# Side-chain replacements in an antibody Fv modelled against a cysteine methyltransferase

The target was a cysteine methyltransferase from the Terrabacteria group, and the sequence used may represent a single domain.

Target sequence: MAEIIDRIRDIPVGSVQTYGDIDPAAPRLVGRVLATTHEGLPWHRVIRANGTIPKGQRQRELLLEEGVPMRGDRVDLDRARA

Starting Fv: VH: EVQLQQSGPELVQPGASVKISCKTSGYTFTIYAMHWVKQSHGKSLEWIGGIAPAIAKASYKQSFKDKATLTVDKSSSTAYMELNSLTSEDSAVYYCATIGLIYWGQGTLVTVSA VL: DILLTQSPAILSVSPGERVSFSCRASQSIGTMLHWFQQRINGSPRLLIEYATNLMSGIPSRFSGSGSGTDFTLTINSVESEDIADYYCQQANQLPKTFGSGTKLEIK

Co-folded model of the target and the binder:
Amino acid sequence: MAEIIDRIRDIPVGSVQTYGDIDPAAPRLVGRVLATTHEGLPWHRVIRANGTIPKGQRQRELLLEEGVPMRGDRVDLDRARA
Amino acid sequence: EVQLQQSGPELVQPGASVKISCKTSGYTFTIYAMHWVKQSHGKSLEWIGGIAPAIAKASYKQSFKDKATLTVDKSSSTAYMELNSLTSEDSAVYYCATIGLIYWGQGTLVTVSA
Amino acid sequence: DILLTQSPAILSVSPGERVSFSCRASQSIGTMLHWFQQRINGSPRLLIEYATNLMSGIPSRFSGSGSGTDFTLTINSVESEDIADYYCQQANQLPKTFGSGTKLEIK
């Protein structure tokens, strides 16, 4: 739990990681941590393995503000992955 | 509750500079970009730029690159915008806004005397 | 830059009337459009995010529709407190851009 929170907190501005990048053994646990943690985490920097954005249009807008490379509605993982 | 409190109105002479502050509370300052928006009297809103506070990295609309400088002080959760070489065309209300423009400051009136 | 064209510049209606505000984008922005209200001497207030989503605390008489290039904000029964300027804003790309606004007047 604390390790997952620390890994999310450490994702740099303008970069992303997938749920599997954060915890390869338990990517669903990463989702639960994001859903249950009230701390200010950069939740918008966590995306799905195929570059899709789980939290919809607000997440996409926040990523665009940071200059995260995009390919249509998906994150360009080849360029954005931390 | 998220609050953005801006510094008070400024009356300045042409050629001067002004620095506007935006003090924040109620959210984690370093996670979300801070944006600045200009509104001239009787005109629409114009995005000036935004700054990522964690690394103090700013981006600007091209027309404002030589006019505005965005900075932050993480220890006080405060964002700043400095406007240089002021002319009458810089007279406007300036807003800070965050979390994708959901939360706005009250605005700072800058008047450049003719 | 994405240009947002709002029409008309001024809407003048009686209380209780239905009113619609138009916003047209110079290229497709999907549903990445926001609507703001600004009362005299006030800061912009987000009414509708992502074309259709009513923000918490905004009266249900406000609604939004559209996608692509054509968007509409509707007030189904105008009240005197709705006197304000209304702006659309696109969130599809930087720079963020706003429409020129529509002023709502109540007769």

The site comprised the helical residues Trp43, His44, Arg45, Gln57, Arg58, Arg60, Glu61, Leu62, Leu64, Glu65 and Glu66, together with the loop residues Val13, Gly40, Leu41 and Pro42. All structures and outcomes described here were computational predictions, not laboratory measurements.

Binder residues are labelled VH or VL and numbered sequentially along each chain; unlabelled residues belong to the target. Each mutant was compared with the parent, the best design up to that point.

## Mutant 1

The first mutant had glutamate in place of VH Tyr32, a CDR-H1 residue that hydrogen-bonded to Trp43 and packed against Leu62. Predicted binding was far weaker, and the parent was kept.

No reliable pose emerged. Loss of the ring probably left a hydrophobic surface uncovered and put a charge where it would be poorly solvated.

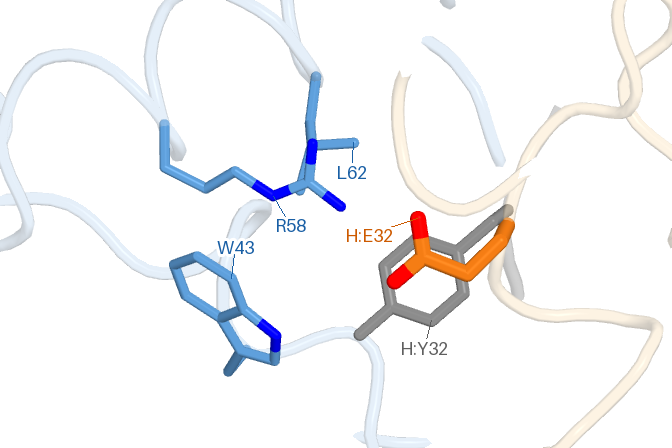
Glutamate in place of VH Tyr32 beside Trp43, Arg58 and Leu62, with the old side chain gray, the new one orange and target residues blue. In every panel, a dashed line is a polar contact in that particular model; the discussion ignores those that don't recur across predictions.

## Mutant 2

Asparagine in place of VH Thr28 (CDR-H1) was combined with arginine in place of VL Ala91 (CDR-L3). The threonine had grazed Gly40, and the alanine had packed against Glu61. The modelled interface deteriorated sharply, so neither replacement was retained.

VH Asn28 remained peripheral. VL Arg91 formed a salt bridge with Glu61, and the VL Asn92 backbone gained a hydrogen bond to Arg60. However, hydrogen bonds from VL His34 to Glu61 and VL Tyr50 to the Gln57 backbone disappeared, as did VH Ile102 packing on Arg58. The long arginine may have disturbed its neighbours, although it was not tested alone.

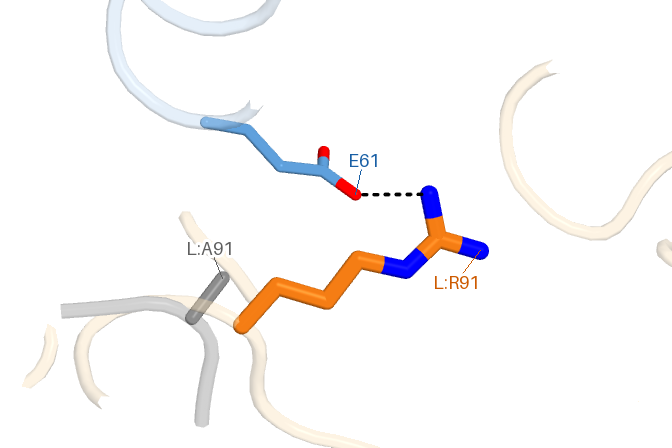
Arginine in place of VL Ala91, shown with Glu61.

## Mutant 3

VL Lys96 in CDR-L3 formed salt bridges with Glu61 and Glu65 and also packed against the latter. Aspartate in place of this lysine was predicted to destabilize the complex severely and was discarded.

The mutant could not be positioned with confidence. Charge reversal presumably exchanged attraction to both glutamates for repulsion.

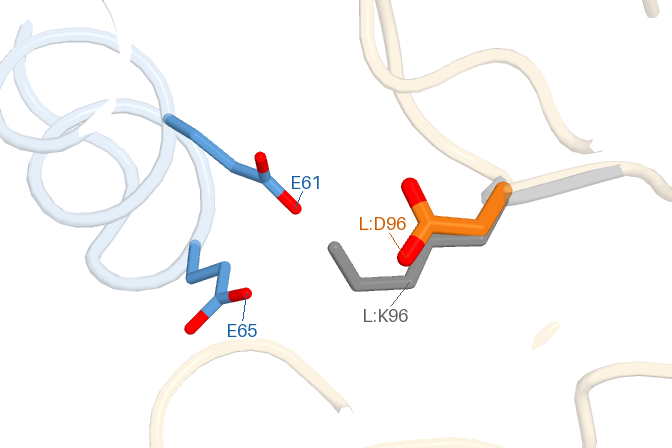
Aspartate in place of VL Lys96, overlaid on the parent's pose with Glu61 and Glu65.

## Mutant 4

This mutant carried serine in place of VH Ile55, which packed against Val13 from CDR-H2. Computed binding was essentially unchanged, and the parent stayed as it was.

The serine scarcely reached Val13, suggesting that this hydrophobic contact contributed little.

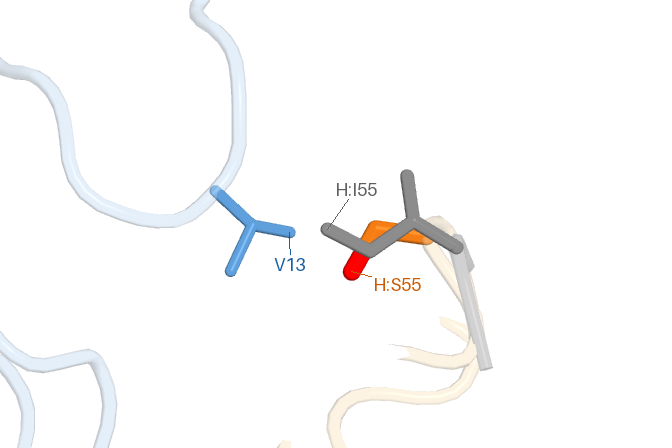
Serine in place of VH Ile55, shown with Val13.

## Mutant 5

Three replacements were made together: leucine in place of VH Ile31 (CDR-H1), lysine in place of VH Ala52 (CDR-H2) and glutamate in place of VL Leu94 (CDR-L3). VH Ile31 had rested on Gly40, Leu41 and Pro42, and VH Ala52 on Val13, while VL Leu94 had only brushed Leu64 and Glu65. The mutant was predicted to bind more tightly and became the parent.

VH Leu31 preserved the loop contacts, and VL Glu94 lightly touched Glu65. VH Lys52 still packed on Val13 but also hydrogen-bonded to the Glu66 backbone. VH Ile55 packing on Val13 and the hydrogen bond from VL Asn92 to Arg60 were lost. The lysine's reach toward an acidic region offered a plausible explanation, but no replacement could be credited individually.

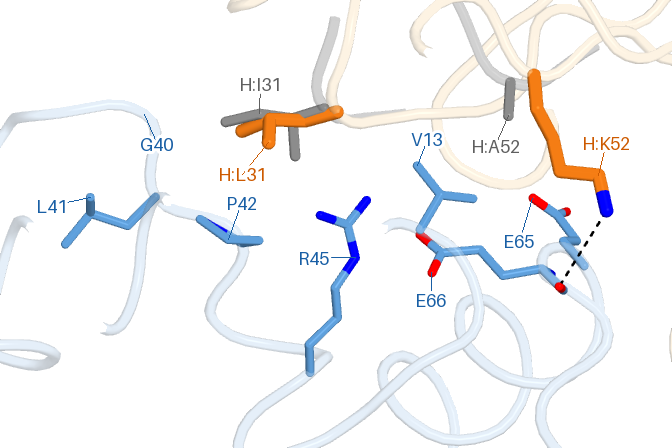
Leucine in place of VH Ile31 and lysine in place of VH Ala52, with Val13, Gly40, Leu41, Pro42, Arg45, Glu65 and Glu66.

## Mutant 6

Asparagine in place of VH Thr28 was accompanied by glutamine in place of VH Gly100 (CDR-H3) and tryptophan in place of VL His34 (CDR-L1). The threonine lay just within reach of Gly40, the glycine backbone hydrogen-bonded to Arg58, and the histidine hydrogen-bonded to Glu61. Computed binding went down steeply, and all three were dropped.

No dependable pose was obtained. Enlarging two residues that faced the same helix may have crowded the interface, but their effects could not be separated.

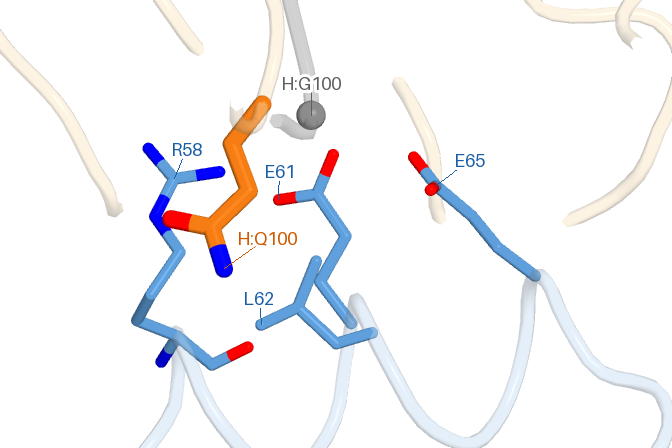
Glutamine in place of VH Gly100, overlaid on the parent's pose with Arg58, Glu61, Leu62 and Glu65.

## Mutant 7

Leucine in place of VH Ala33 (CDR-H1) was paired with phenylalanine in place of VH Ile99 (CDR-H3). The alanine had made only marginal contact with Glu65, and the isoleucine with Arg58 and Leu62. The pair was predicted to stabilize the complex and was carried forward.

VH Leu33 packed against Glu65 and Glu66, and VH Phe99 against Trp43, Arg58 and Leu62. The VH Leu31 backbone gained a hydrogen bond to Arg45, VH Lys52 packed on Glu66, and VH Ile55 returned to Val13, although VL Lys96 ceased packing on Glu65. The larger side chains probably filled gaps, since even charged target residues offer nonpolar methylene groups for packing. The share of each remained unknown.

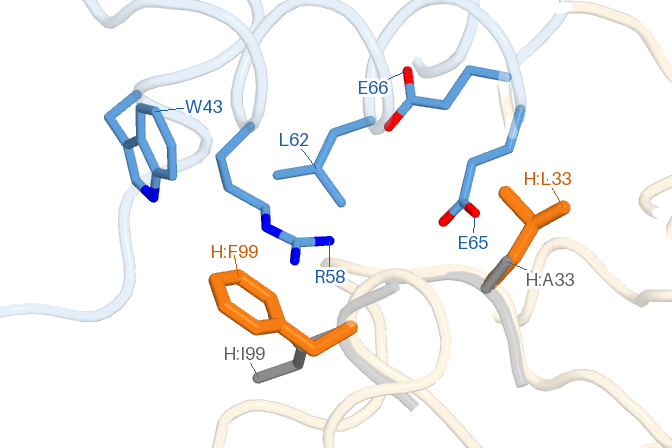
Phenylalanine in place of VH Ile99 and leucine in place of VH Ala33, with Trp43, Arg58, Leu62, Glu65 and Glu66.

## Mutant 8

This mutant combined leucine in place of VH Phe99, asparagine in place of VH Gly100 and phenylalanine in place of VL Tyr50 (CDR-L2). VH Phe99 covered Trp43, Arg58 and Leu62, whereas the glycine skimmed Arg58, Glu61, Leu62 and Glu65. The tyrosine packed on Gln57 and Arg58 and hydrogen-bonded to Glu61 and the Gln57 backbone. Predicted binding was much weaker, leaving the parent unchanged.

VH Asn100 hydrogen-bonded to Arg58 and Glu65 and added packing. However, VH Leu99 retained only Leu62, and VL Phe50 packed without forming hydrogen bonds. VH His35 also stopped packing on Glu65, and VL Met32 on Gln57. The asparagine's contacts apparently did not offset these losses, or the asparagine itself fitted poorly.

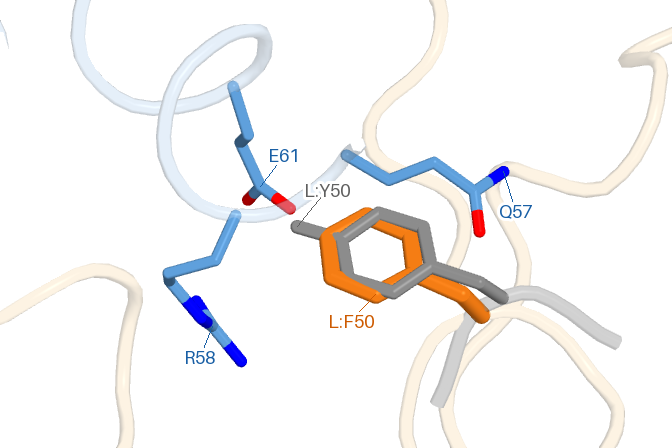
Phenylalanine in place of VL Tyr50, shown with Gln57, Arg58 and Glu61.

## Mutant 9

With tyrosine in place of VH Ile55, which again lay against Val13, the mutant was predicted to bind far more weakly. It was not retained.

The tyrosine also packed on Val13, so the contacts did not explain the result. Given that serine had been neutral in an earlier parent, this position may tolerate lost bulk better than added bulk.

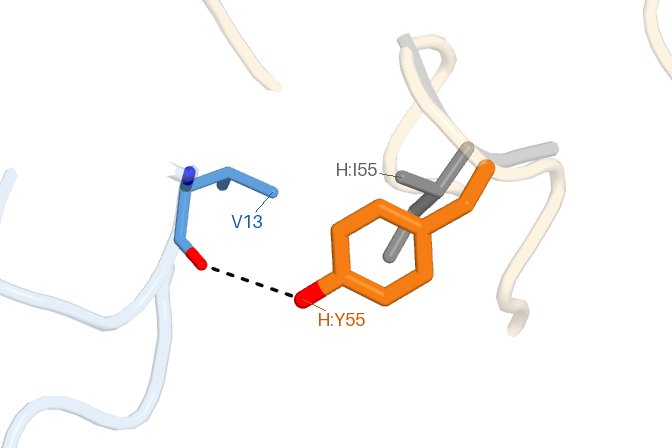
Tyrosine in place of VH Ile55, shown with Val13.

## Mutant 10

CDR-H1 received lysine in place of VH Thr28, lysine in place of VH Leu31 and tyrosine in place of VH Leu33. The threonine had grazed Gly40. VH Leu31 had packed along Gly40 to Pro42, with a backbone hydrogen bond to Arg45, and VH Leu33 had packed on Glu65 and Glu66. The modelled interface deteriorated greatly, and the parent was kept.

The pose was too uncertain to assign contacts. A charge against the nonpolar loop, an oversized ring at VH position 33, or both could have been responsible.

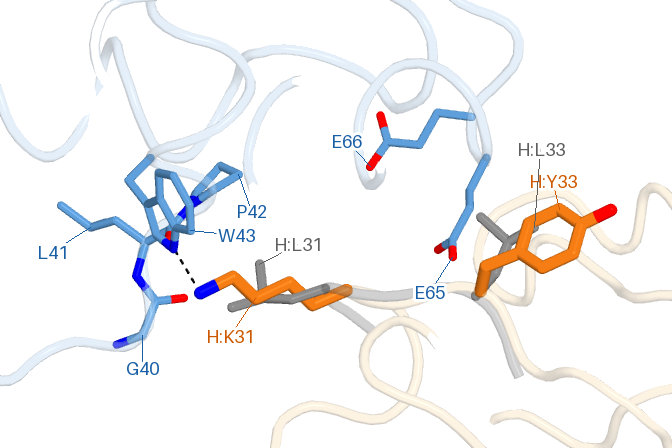
Lysine in place of VH Leu31 and tyrosine in place of VH Leu33, with Gly40, Leu41, Pro42, Trp43, Glu65 and Glu66.

## Mutant 11

The sole replacement was tyrosine in place of VL Ala91, whose methyl group packed against Glu61. Computed binding fell drastically, and the alanine stayed.

No convincing pose was found. Together with the arginine in mutant 2, this suggested that there was little room for a large side chain here.

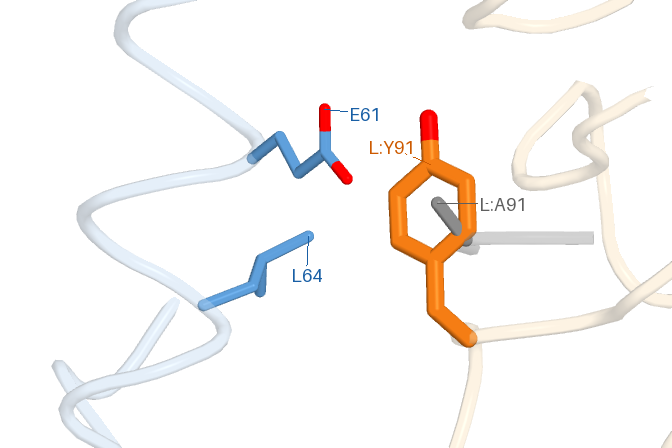
Tyrosine in place of VL Ala91, shown with Glu61 and Leu64.

## Mutant 12

Valine was introduced in place of VL Tyr50, which packed on Gln57 and Arg58 and hydrogen-bonded to Glu61 and the Gln57 backbone. The replacement was predicted to destabilize the complex strongly and was set aside.

The binding geometry became uncertain. Valine lacks both the ring and the hydroxyl, and so probably could sustain neither the packing nor the hydrogen bonds.

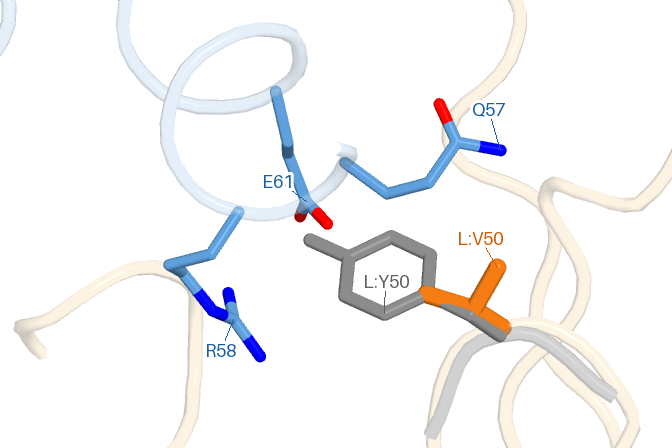
Valine in place of VL Tyr50, overlaid on the parent's pose with Gln57, Arg58 and Glu61.

## Mutant 13

This mutant had alanine in place of VH Ile102, a CDR-H3 residue that packed against Arg58. Computed binding went up, and the mutant became the parent.

The alanine made little contact with Arg58, but the VH Phe99 backbone gained a hydrogen bond to that residue. Removing bulk may have allowed the arginine to settle against the loop backbone.

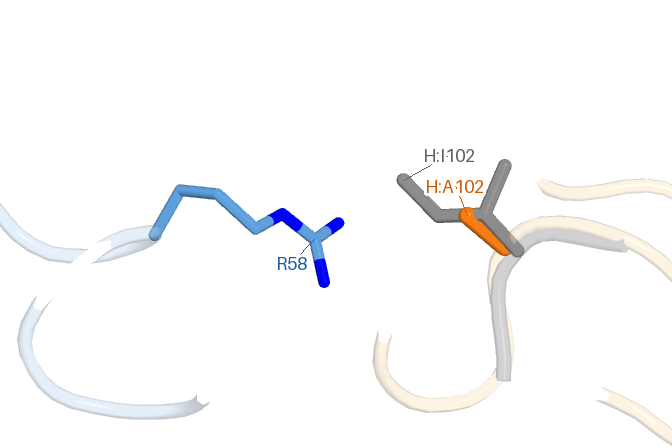
Alanine in place of VH Ile102, shown with Arg58.

## Mutant 14

Glutamate in place of VH Phe99 was tested with lysine in place of VL Asn92 (CDR-L3). The phenylalanine packed on Trp43, Arg58 and Leu62 and bonded to Arg58 through its backbone; the asparagine, in this parent, hydrogen-bonded to Arg60. Predicted binding was far weaker, and neither replacement was adopted.

VH Glu99 kept only the backbone bond. VL Lys92 lost Arg60 and merely brushed Leu64, while VL Met32 no longer packed on Gln57. Lost aromatic packing and repulsion between the lysine and Arg60 were both plausible causes.

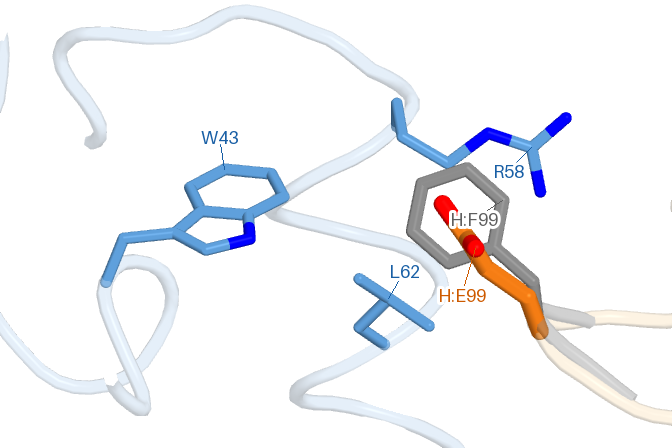
Glutamate in place of VH Phe99, shown with Trp43, Arg58 and Leu62.

## Mutant 15

The framework residue VL Glu49 formed a salt bridge with Arg58. With glutamine in place of this glutamate, the modelled interface deteriorated markedly, and the parent was retained.

The glutamine still hydrogen-bonded to Arg58. Because the two side chains are nearly the same size, the negative charge appeared to be what mattered.

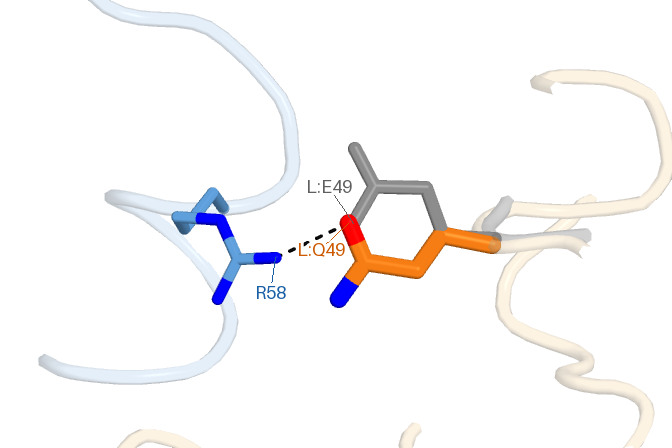
Glutamine in place of VL Glu49, shown with Arg58.

## Best design and interface preferences

Mutant 13 was the best design overall. It had a confidently modelled interface and was predicted to bind far more tightly than the starting Fv, from which it differed by VH Leu31, Leu33, Lys52, Phe99 and Ala102 and by VL Glu94.

Final Fv: VH: EVQLQQSGPELVQPGASVKISCKTSGYTFTLYLMHWVKQSHGKSLEWIGGIKPAIAKASYKQSFKDKATLTVDKSSSTAYMELNSLTSEDSAVYYCATFGLAYWGQGTLVTVSA VL: DILLTQSPAILSVSPGERVSFSCRASQSIGTMLHWFQQRINGSPRLLIEYATNLMSGIPSRFSGSGSGTDFTLTINSVESEDIADYYCQQANQEPKTFGSGTKLEIK

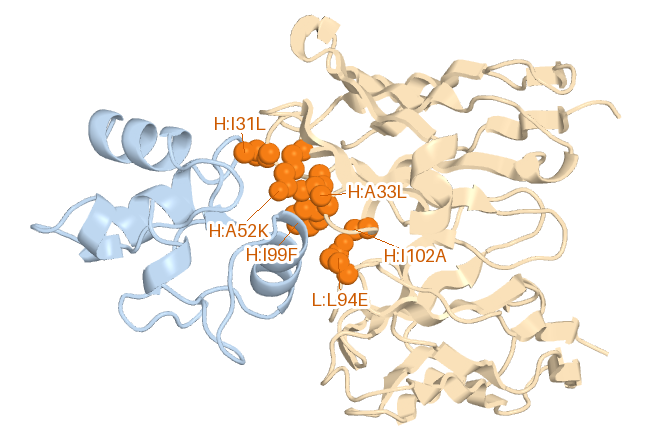
The final complex, with the target pale blue, the Fv pale orange and side chains that differ from the start as orange spheres.

The predictions favored matching charges along the helix bearing Arg58: an acid at VL position 49 for Arg58 and a lysine at VL position 96 for Glu61 and Glu65. Hydrogen-bonding side chains surrounded these pairs, with VL Tyr50 and VL Thr31 at Gln57, VL Tyr50 and VL His34 at Glu61, VL Asn92 at Arg60 and VH His35 at Glu65. Of these, only VL Tyr50 was tested alone.

Over Trp43 and Leu62, the models favored aromatic rings at VH positions 32 and 99. Aliphatic residues at VH positions 31 and 33 covered the Gly40 to Pro42 loop and the Glu65 and Glu66 side chains, respectively, with VH Lys52 spanning Val13 and Glu66. Support for VH positions 31, 33, 52 and 99 came only from combined replacements.

Small residues were favored at VL position 91 and VH position 102 and, less certainly, glycine at VH position 100. The predictions argued against removing the paired charges, placing acids on the hydrophobic patch, stripping the ring from VL Tyr50, or adding a bulky ring at VH position 55 or VL position 91.